# Side-chain changes in an antibody Fv modeled against a ModE family regulator

A tryptophan on a helix, with basic and acidic side chains nearby, marked the site on the target, a ModE family transcriptional regulator from Oceanidesulfovibrio. The binder was an antibody Fv, numbered sequentially along its heavy and light chains. All structures and effects on binding described here came from prediction rather than laboratory testing.

Target sequence, possibly a single domain: MKRRKPRPSPSPGGRNNGPHPVIRLRLWLETEDGVMLGLGRLLLLEAIRDEGSLKKAAERLGMSYRAAWGKLKTTEEALAEPLLEKVCGGRGYKLTPFAADLVADFRKLYDEVENKAASSAAMFPFAVHRYGE

Starting design: VH: EVQLQESGPSLVKPSQTLSLTCSVTGDSVRSGAWSWIRKFPGNKLEYMGYIRFDGRTKYHPSLKSRISITRDTSKNQYYLQLNSVTTEDTATYYCARFPYDYWGQGTSVTVSS VL: DIVLTQSPATLSVTPGDSVSLSCRASQSVDGNLHWYQQKSHESPRLLIKYAFFSLSGIPSRFSGSGSGTDFTLSINSVETEDFGMYFCQQLDEFPSTFGGGTKLEIK

In silico complex, binder last:
Amino acid sequence: MKRRKPRPSPSPGGRNNGPHPVIRLRLWLETEDGVMLGLGRLLLLEAIRDEGSLKKAAERLGMSYRAAWGKLKTTEEALAEPLLEKVCGGRGYKLTPFAADLVADFRKLYDEVENKAASSAAMFPFAVHRYGE
Amino acid sequence: EVQLQESGPSLVKPSQTLSLTCSVTGDSVRSGAWSWIRKFPGNKLEYMGYIRFDGRTKYHPSLKSRISITRDTSKNQYYLQLNSVTTEDTATYYCARFPYDYWGQGTSVTVSS
Amino acid sequence: DIVLTQSPATLSVTPGDSVSLSCRASQSVDGNLHWYQQKSHESPRLLIKYAFFSLSGIPSRFSGSGSGTDFTLSINSVETEDFGMYFCQQLDEFPSTFGGGTKLEIK
């Protein structure tokens, strides 16, 4: 899940004088056993890819190591696939080829749907902004 | 309510093939990963191997020359075949679903003349 | 193969005691360790997965801790239903392996 930007405080430093709607997307894959993959798990896997460490990824996302570990293992259970492999030389982790492809595919899907939602929001009688702008 | 149940012979002669069936209800062998685990006399547990939703298998190295795990998705069952058994294969055999939150009740197999 | 060493082999206690069961791995398994209870004539029951996470329906008196090579299953205020065998299992490297078990018995 993308980390939500703070909203401005009221003036001086206050909120805008009219509506400031933001379109948000919730998209996830699930089975009968629960969530398989959603934005939160995508963000975790991308952070692990970028940081090379679950601990650093958890820090970047503002979550405890235990929470990140649990989210990773629950995702592996839902996919029946390992998601991390140790880097040659024993320092850190990288995504498995399966996980790297999954992350790329789900990110692409998420972005395409989000773009369509944003472009379609022109049907409203007021401006609608993307989350994180 | 996921349930797993082992079935097969309780007595097998040395050098024969042990064949066991795991019948699964409440879940599909077309998803996840499905394992065989055995418990020897003396409470030692051994992970034997698994079959994945895509049909790929992985076997304990000490067994790889004589073990086969297969499935029949139309019957929602998966199977253990262990060739050339000896008395050292006497154990209780369990089927279990990854991540091992559900186990069968176990079936006792004795290998004896 | 990764060897898991459980200690003690037998632990004799009175109901109400709090106890800790040890599992030590021959190399780091990170947090890839499960804890099981097995009573006579029953299949193993998964108590704690991935070192820390209790399964649904497991009493809160059971908790797991540790990472790397040293792991602990804690039972706060043992009840009579808790007596039986306890096993750890590592899932870090194939083949997965199990500890030799700790028997929890009434004093």

The light chain faced the target's helical residues R66, W69, G70, K73 and E77 and reached its strand residues K86 and Y93. The heavy chain also met E77 and lay near the target's loop residues D33, A80 and E81. Each design was made from the running best and compared with it, beginning with the starting design.

## 1. Light Y50->D

Light Y50, in CDR-L2, packed against target W69, K73 and E77, and hydrogen-bonded to E77 and, through its backbone, to W69. When Y50->D was modeled, the complex was greatly destabilized, and the change was dropped. No reliable binding geometry emerged. Aspartate probably gave up the ring's packing surface while placing a negative charge near E77.

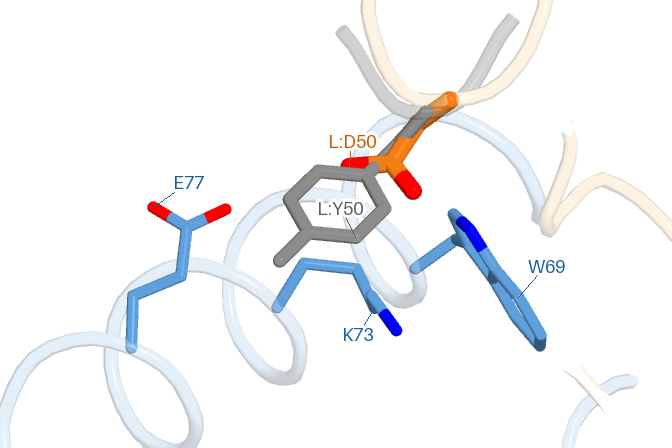
Light Y50->D beside target W69, K73 and E77, with the old side chain in gray, the new one in orange and target residues in blue. Each close-up shows one of several predicted models, with close polar atoms joined by dashes; the discussion ignores those that don't recur across predictions.

## 2. Heavy R52->K

Heavy R52, in CDR-H2, formed a salt bridge with target E81 and a hydrogen bond to the backbone of target A80. Following R52->K, the complex showed improved predicted binding, and this design became the running best. Lysine kept both interactions, and heavy R56 gained its own salt bridge with E81. The less bulky charged group may have left R56 room to approach.

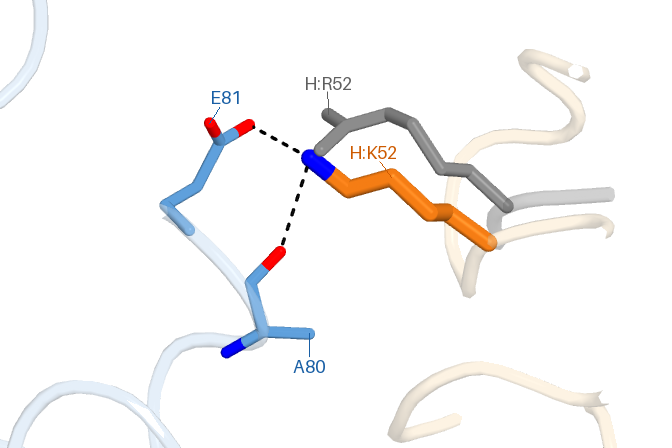
Heavy R52->K with target A80 and E81.

## 3. Light G31->T

Light G31, in CDR-L1, only grazed target W69. G31->T sharply weakened predicted binding and was discarded. The model could not place the binder with confidence. A branched side chain may have crowded W69 or disturbed a loop conformation that depended on glycine.

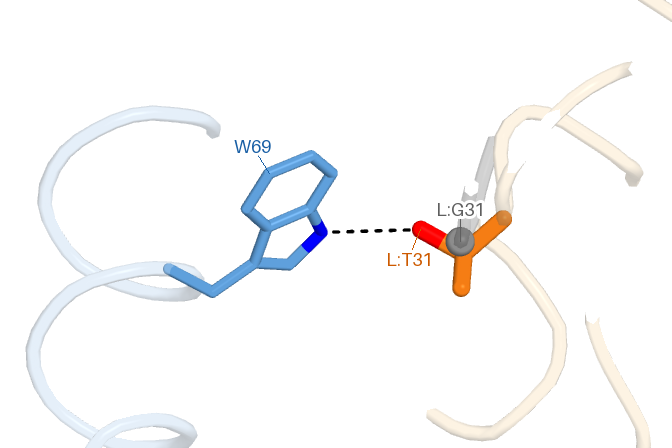
Light G31->T next to target W69.

## 4. Light G31->R

The same glycine at the edge of target W69 was next replaced with a long, flexible, positive residue. Under G31->R, predicted affinity moved steeply downward, so glycine stayed. Again, no dependable arrangement was found. The similar results with two such different residues suggested a need for glycine's small size or backbone freedom.

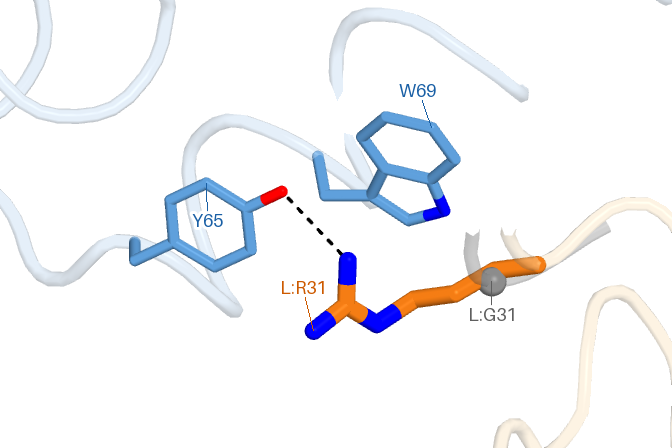
Light G31->R near target Y65 and W69.

## 5. Heavy G32->K

Heavy G32, in CDR-H1, had only marginal contact with target A80. G32->K seemed to matter little for predicted binding and was not adopted. The lysine formed a salt bridge with target D33, but heavy K52 lost its hydrogen bond to the A80 backbone. The gain and the loss may have offset each other.

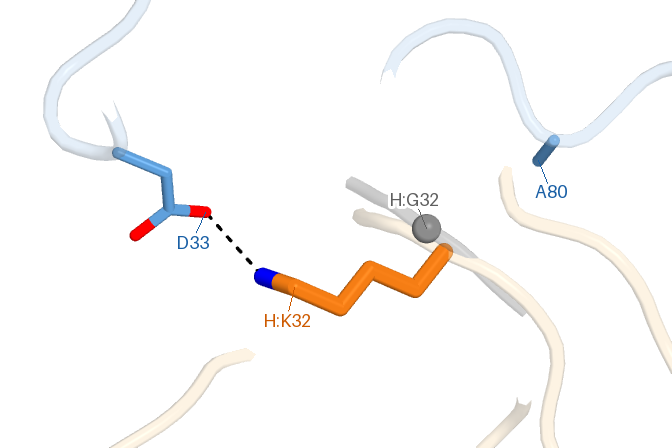
Heavy G32->K with target D33 and A80.

## 6. Heavy S31->K

Heavy S31, also in CDR-H1, had no persistent contact with the target. Modeling suggested that, upon S31->K, the binder retained about the same affinity, and the running best stood. The lysine made salt bridges with target E32 and D33. Such pairs may contribute little when exposed, because water already solvates the charges well.

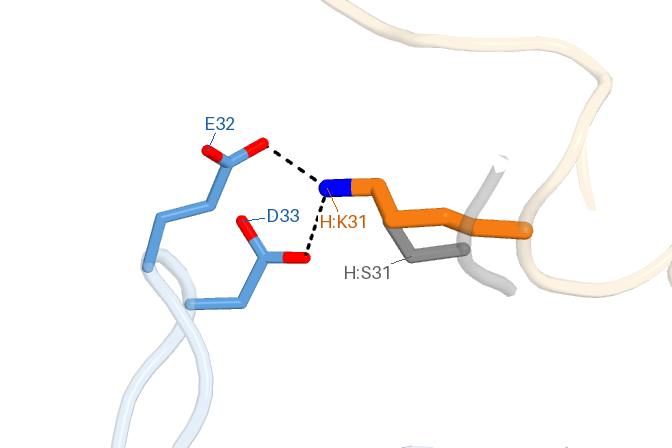
Heavy S31->K with target E32 and D33.

## 7. Light F52->E

Light F52, in CDR-L2, rested against target R66 and W69. When F52->E was modeled, the complex was strongly destabilized, and phenylalanine was kept. The prediction did not settle on a binding mode. Although glutamate could in principle pair with R66, it probably could not replace a flat ring lying against arginine and tryptophan.

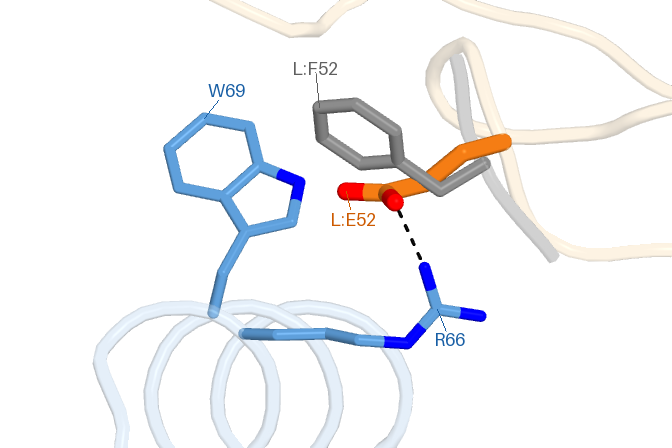
Light F52->E beside target R66 and W69.

## 8. Light D30->S and light Y50->G

Light D30, in CDR-L1, hydrogen-bonded to target Y93, while light Y50 contacted target W69, K73 and E77. Following D30->S and Y50->G together, predicted binding was severely impaired, and neither was carried forward. The binder's position was too uncertain to assign contacts. Loss of the tyrosine ring was a plausible cause, given design 1, but neither change was tested alone.

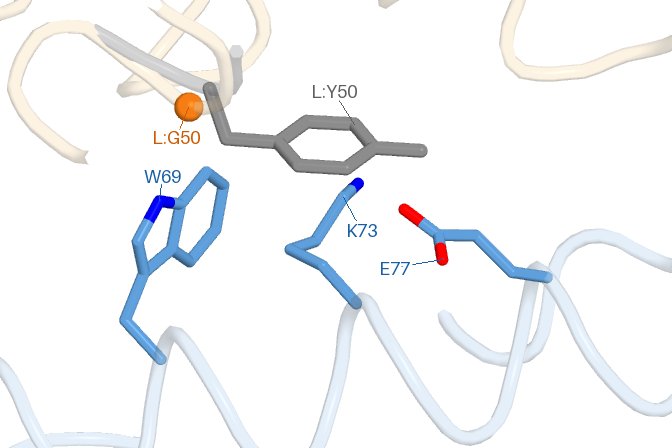
Light Y50->G near target W69, K73 and E77, with the variant laid onto the earlier design's pose.

## 9. Heavy F53->Y

Heavy F53, in CDR-H2, packed against target A80. F53->Y improved predicted binding and joined heavy K52 in the running best. The tyrosine packed against both A80 and E81 and hydrogen-bonded to E81, while light framework residue K49 gained packing against target E77. The added hydroxyl likely suited this partly acidic loop by supplying a donor without sacrificing the ring.

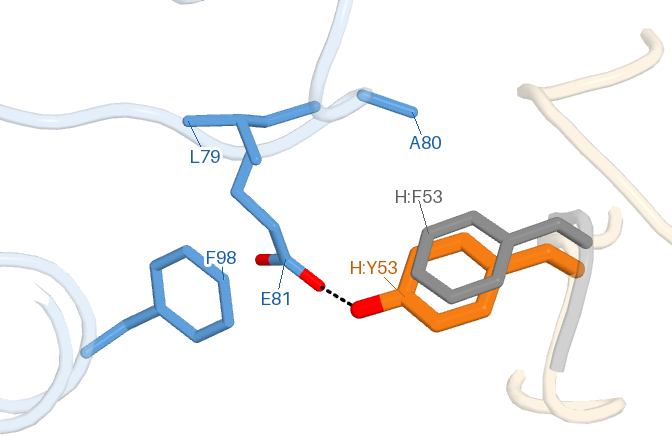
Heavy F53->Y among target L79, A80, E81 and F98.

## 10. Heavy Y53->F and heavy R56->S

Heavy Y53 contacted target A80 and E81, and heavy R56, in the same loop, formed a salt bridge with E81. Under Y53->F and R56->S, predicted affinity moved downward, and both changes were set aside.

Phenylalanine packed only against A80, and serine made no lasting contact. Also lost were the heavy K52 bond to the A80 backbone, a salt bridge between heavy R97 and target D33, and light K49 packing against target E77. Reversing design 9 probably explained at least part of the decline, leaving the share of R56->S unresolved.

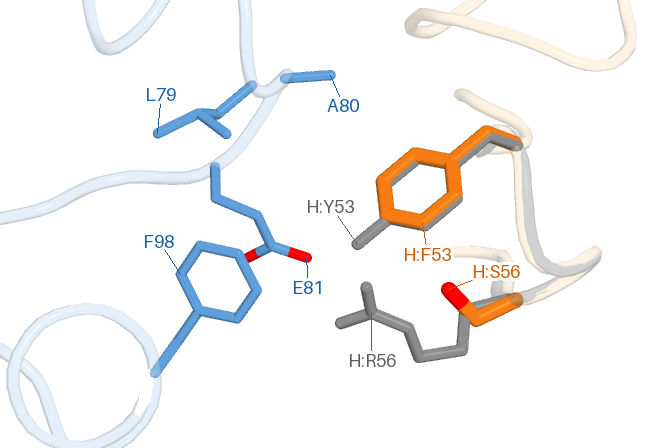
Heavy Y53->F and R56->S with target L79, A80, E81 and F98.

## 11. Heavy K52->G and heavy R97->H

Heavy K52 engaged target E81 and the A80 backbone, and heavy R97, in CDR-H3, paired with target D33. Together, K52->G and R97->H seemed to hurt predicted binding and were not retained.

The binder shifted, with glycine just brushing E81 and histidine just brushing A80. Heavy A33 gained a backbone-to-backbone hydrogen bond with A80, and heavy D27 moved away from the like-charged D33. Heavy Y53 traded its A80 packing and earlier E81 hydrogen bond for packing against target F98 and a bond from its backbone to E81. These adjustments apparently did not make up for the missing salt bridges, although the effects of the two changes could not be separated.

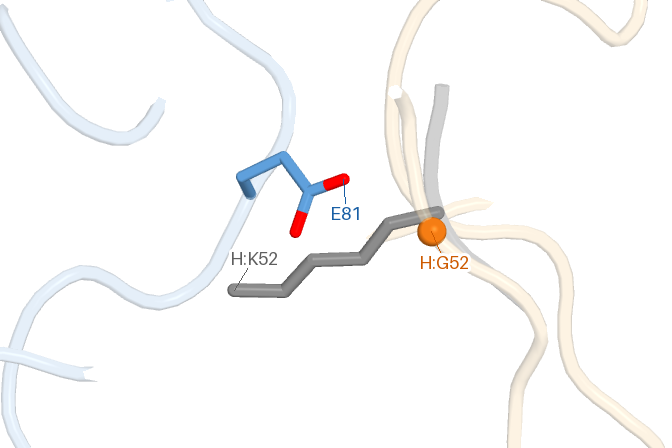
Heavy K52->G near target E81, with the old binder laid onto the new pose.

## 12. Heavy G32->K

Heavy G32, still barely in reach of target A80, was changed again, now with heavy Y53 present. Modeling suggested that, upon G32->K, the binder kept roughly its previous affinity, so the running best was unchanged. The lysine paired with target D33 while heavy R97 let go of it, which probably amounted to exchanging one partner for another.

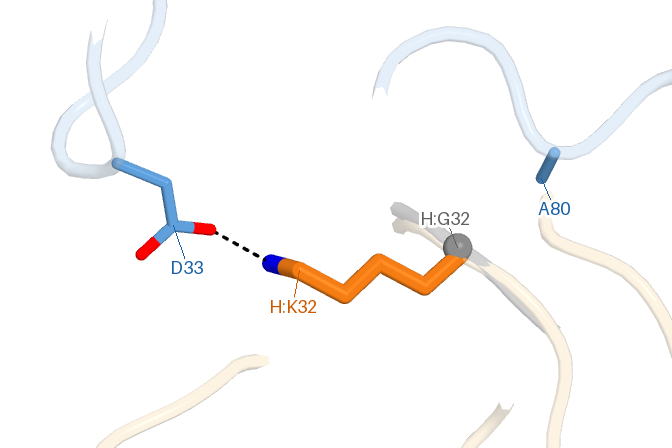
Heavy G32->K near target D33 and A80.

## 13. Heavy G32->K and heavy A33->V

Heavy G32 and A33, neighbors in CDR-H1, each touched target A80 only lightly. When G32->K and A33->V were modeled together, the complex was stabilized, and this design became the running best.

K32 again took over target D33 from heavy R97, V33 still only grazed A80, and light K49 and Y50 lost their packing against target E77. Because G32->K alone had made little difference in design 12, the gain appeared to require valine, by itself or with the lysine. The contacts did not explain why.

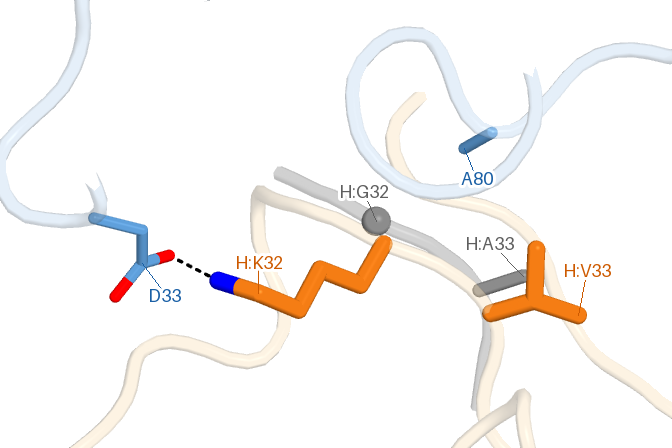
Heavy G32->K and A33->V with target D33 and A80.

## 14. Light Y50->I

Light Y50 now packed against target W69 and K73 and kept its backbone hydrogen bond to W69. Following Y50->I, the complex showed much poorer predicted binding, and tyrosine remained. The binder moved on the target. Isoleucine preserved the backbone bond and the K73 contact, but neither it nor light F53 packed against W69. With designs 1 and 8, this suggested that the position needed a broad ring and that hydrophobicity alone was insufficient.

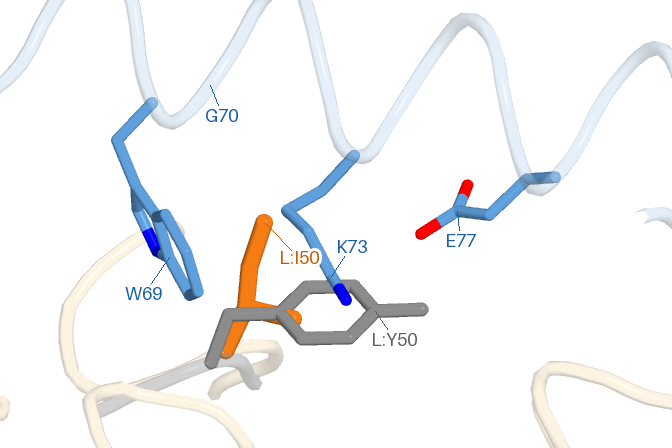
Light Y50->I among target W69, G70, K73 and E77.

## 15. Light N32->W

Light N32, in CDR-L1, packed against target W69 and hydrogen-bonded to target K73. N32->W greatly weakened predicted binding and was left out. The tryptophan packed against target W69, K73 and E76, but the K73 hydrogen bond disappeared, as did both the packing and the backbone bond of light Y50 with W69. The bulky ring probably displaced a better-fitting neighbor.

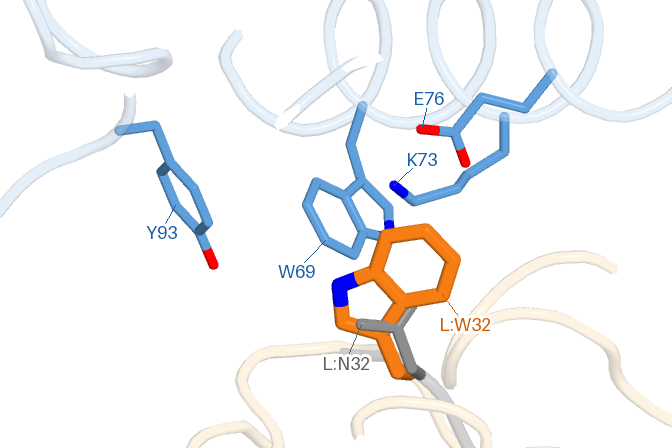
Light N32->W with target W69, K73, E76 and Y93.

## 16. Heavy Y53->A and light F53->Y

Heavy Y53 packed against target A80 and E81 and hydrogen-bonded to E81, while light F53, in CDR-L2, covered target R66, W69 and G70. Under heavy Y53->A and light F53->Y, predicted affinity moved far downward, and neither was kept.

The alanine had no stable target contact, and heavy K52 lost its bond to the A80 backbone. The new light tyrosine kept its packing and added hydrogen bonds to the backbones of R66 and G70, and light Y50 regained packing against target E77. Removing the heavy-chain ring was the likelier cause of the decline, but neither change was isolated.

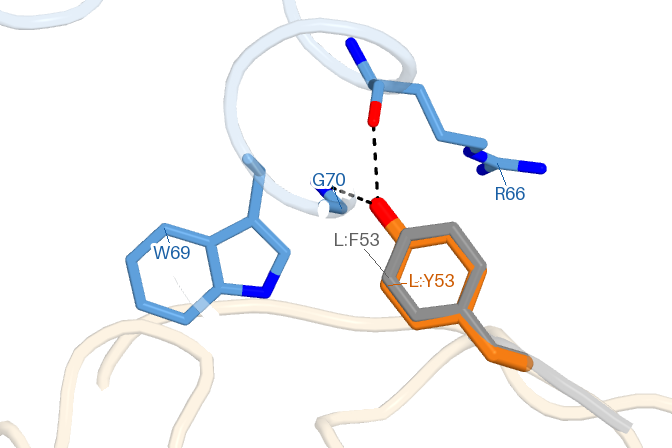
Light F53->Y against target R66, W69 and G70.

## The best design and the target's preferences

Design 13 was the best overall, with a confidently modeled interface and predicted binding far better than at the start. It carried heavy G32->K, A33->V, R52->K and F53->Y, with the light chain unchanged.

Final design: VH: EVQLQESGPSLVKPSQTLSLTCSVTGDSVRSKVWSWIRKFPGNKLEYMGYIKYDGRTKYHPSLKSRISITRDTSKNQYYLQLNSVTTEDTATYYCARFPYDYWGQGTSVTVSS VL: DIVLTQSPATLSVTPGDSVSLSCRASQSVDGNLHWYQQKSHESPRLLIKYAFFSLSGIPSRFSGSGSGTDFTLSINSVETEDFGMYFCQQLDEFPSTFGGGTKLEIK

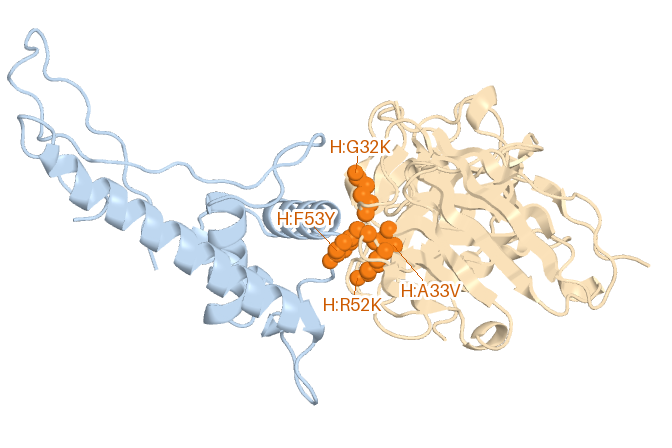
The whole final complex, with the target in pale blue, the binder in pale orange and the side chains that differ from the start as orange spheres.

Around target R66, W69, G70 and K73, the predictions favored aromatic rings at light Y50 and F52, glycine at light G31 and a compact polar residue at light N32. Light F53 completed this surface. Light K49 and heavy F98 and P99 met target E77, and light D30 and D92 paired with target K86, although their individual contributions were not tested.

At target A80 and E81, the predictions favored heavy K52 and Y53, a positive charge and a hydrogen-bonding ring, with heavy R56 alongside. Heavy K32, facing target D33, was favored only together with heavy V33, and new salt bridges to D33 brought no clear predicted gain by themselves. The changes to avoid, by these predictions, were replacing the rings against W69 with acidic or aliphatic residues, adding bulk at light G31 or N32, and stripping away the side chains that held E81.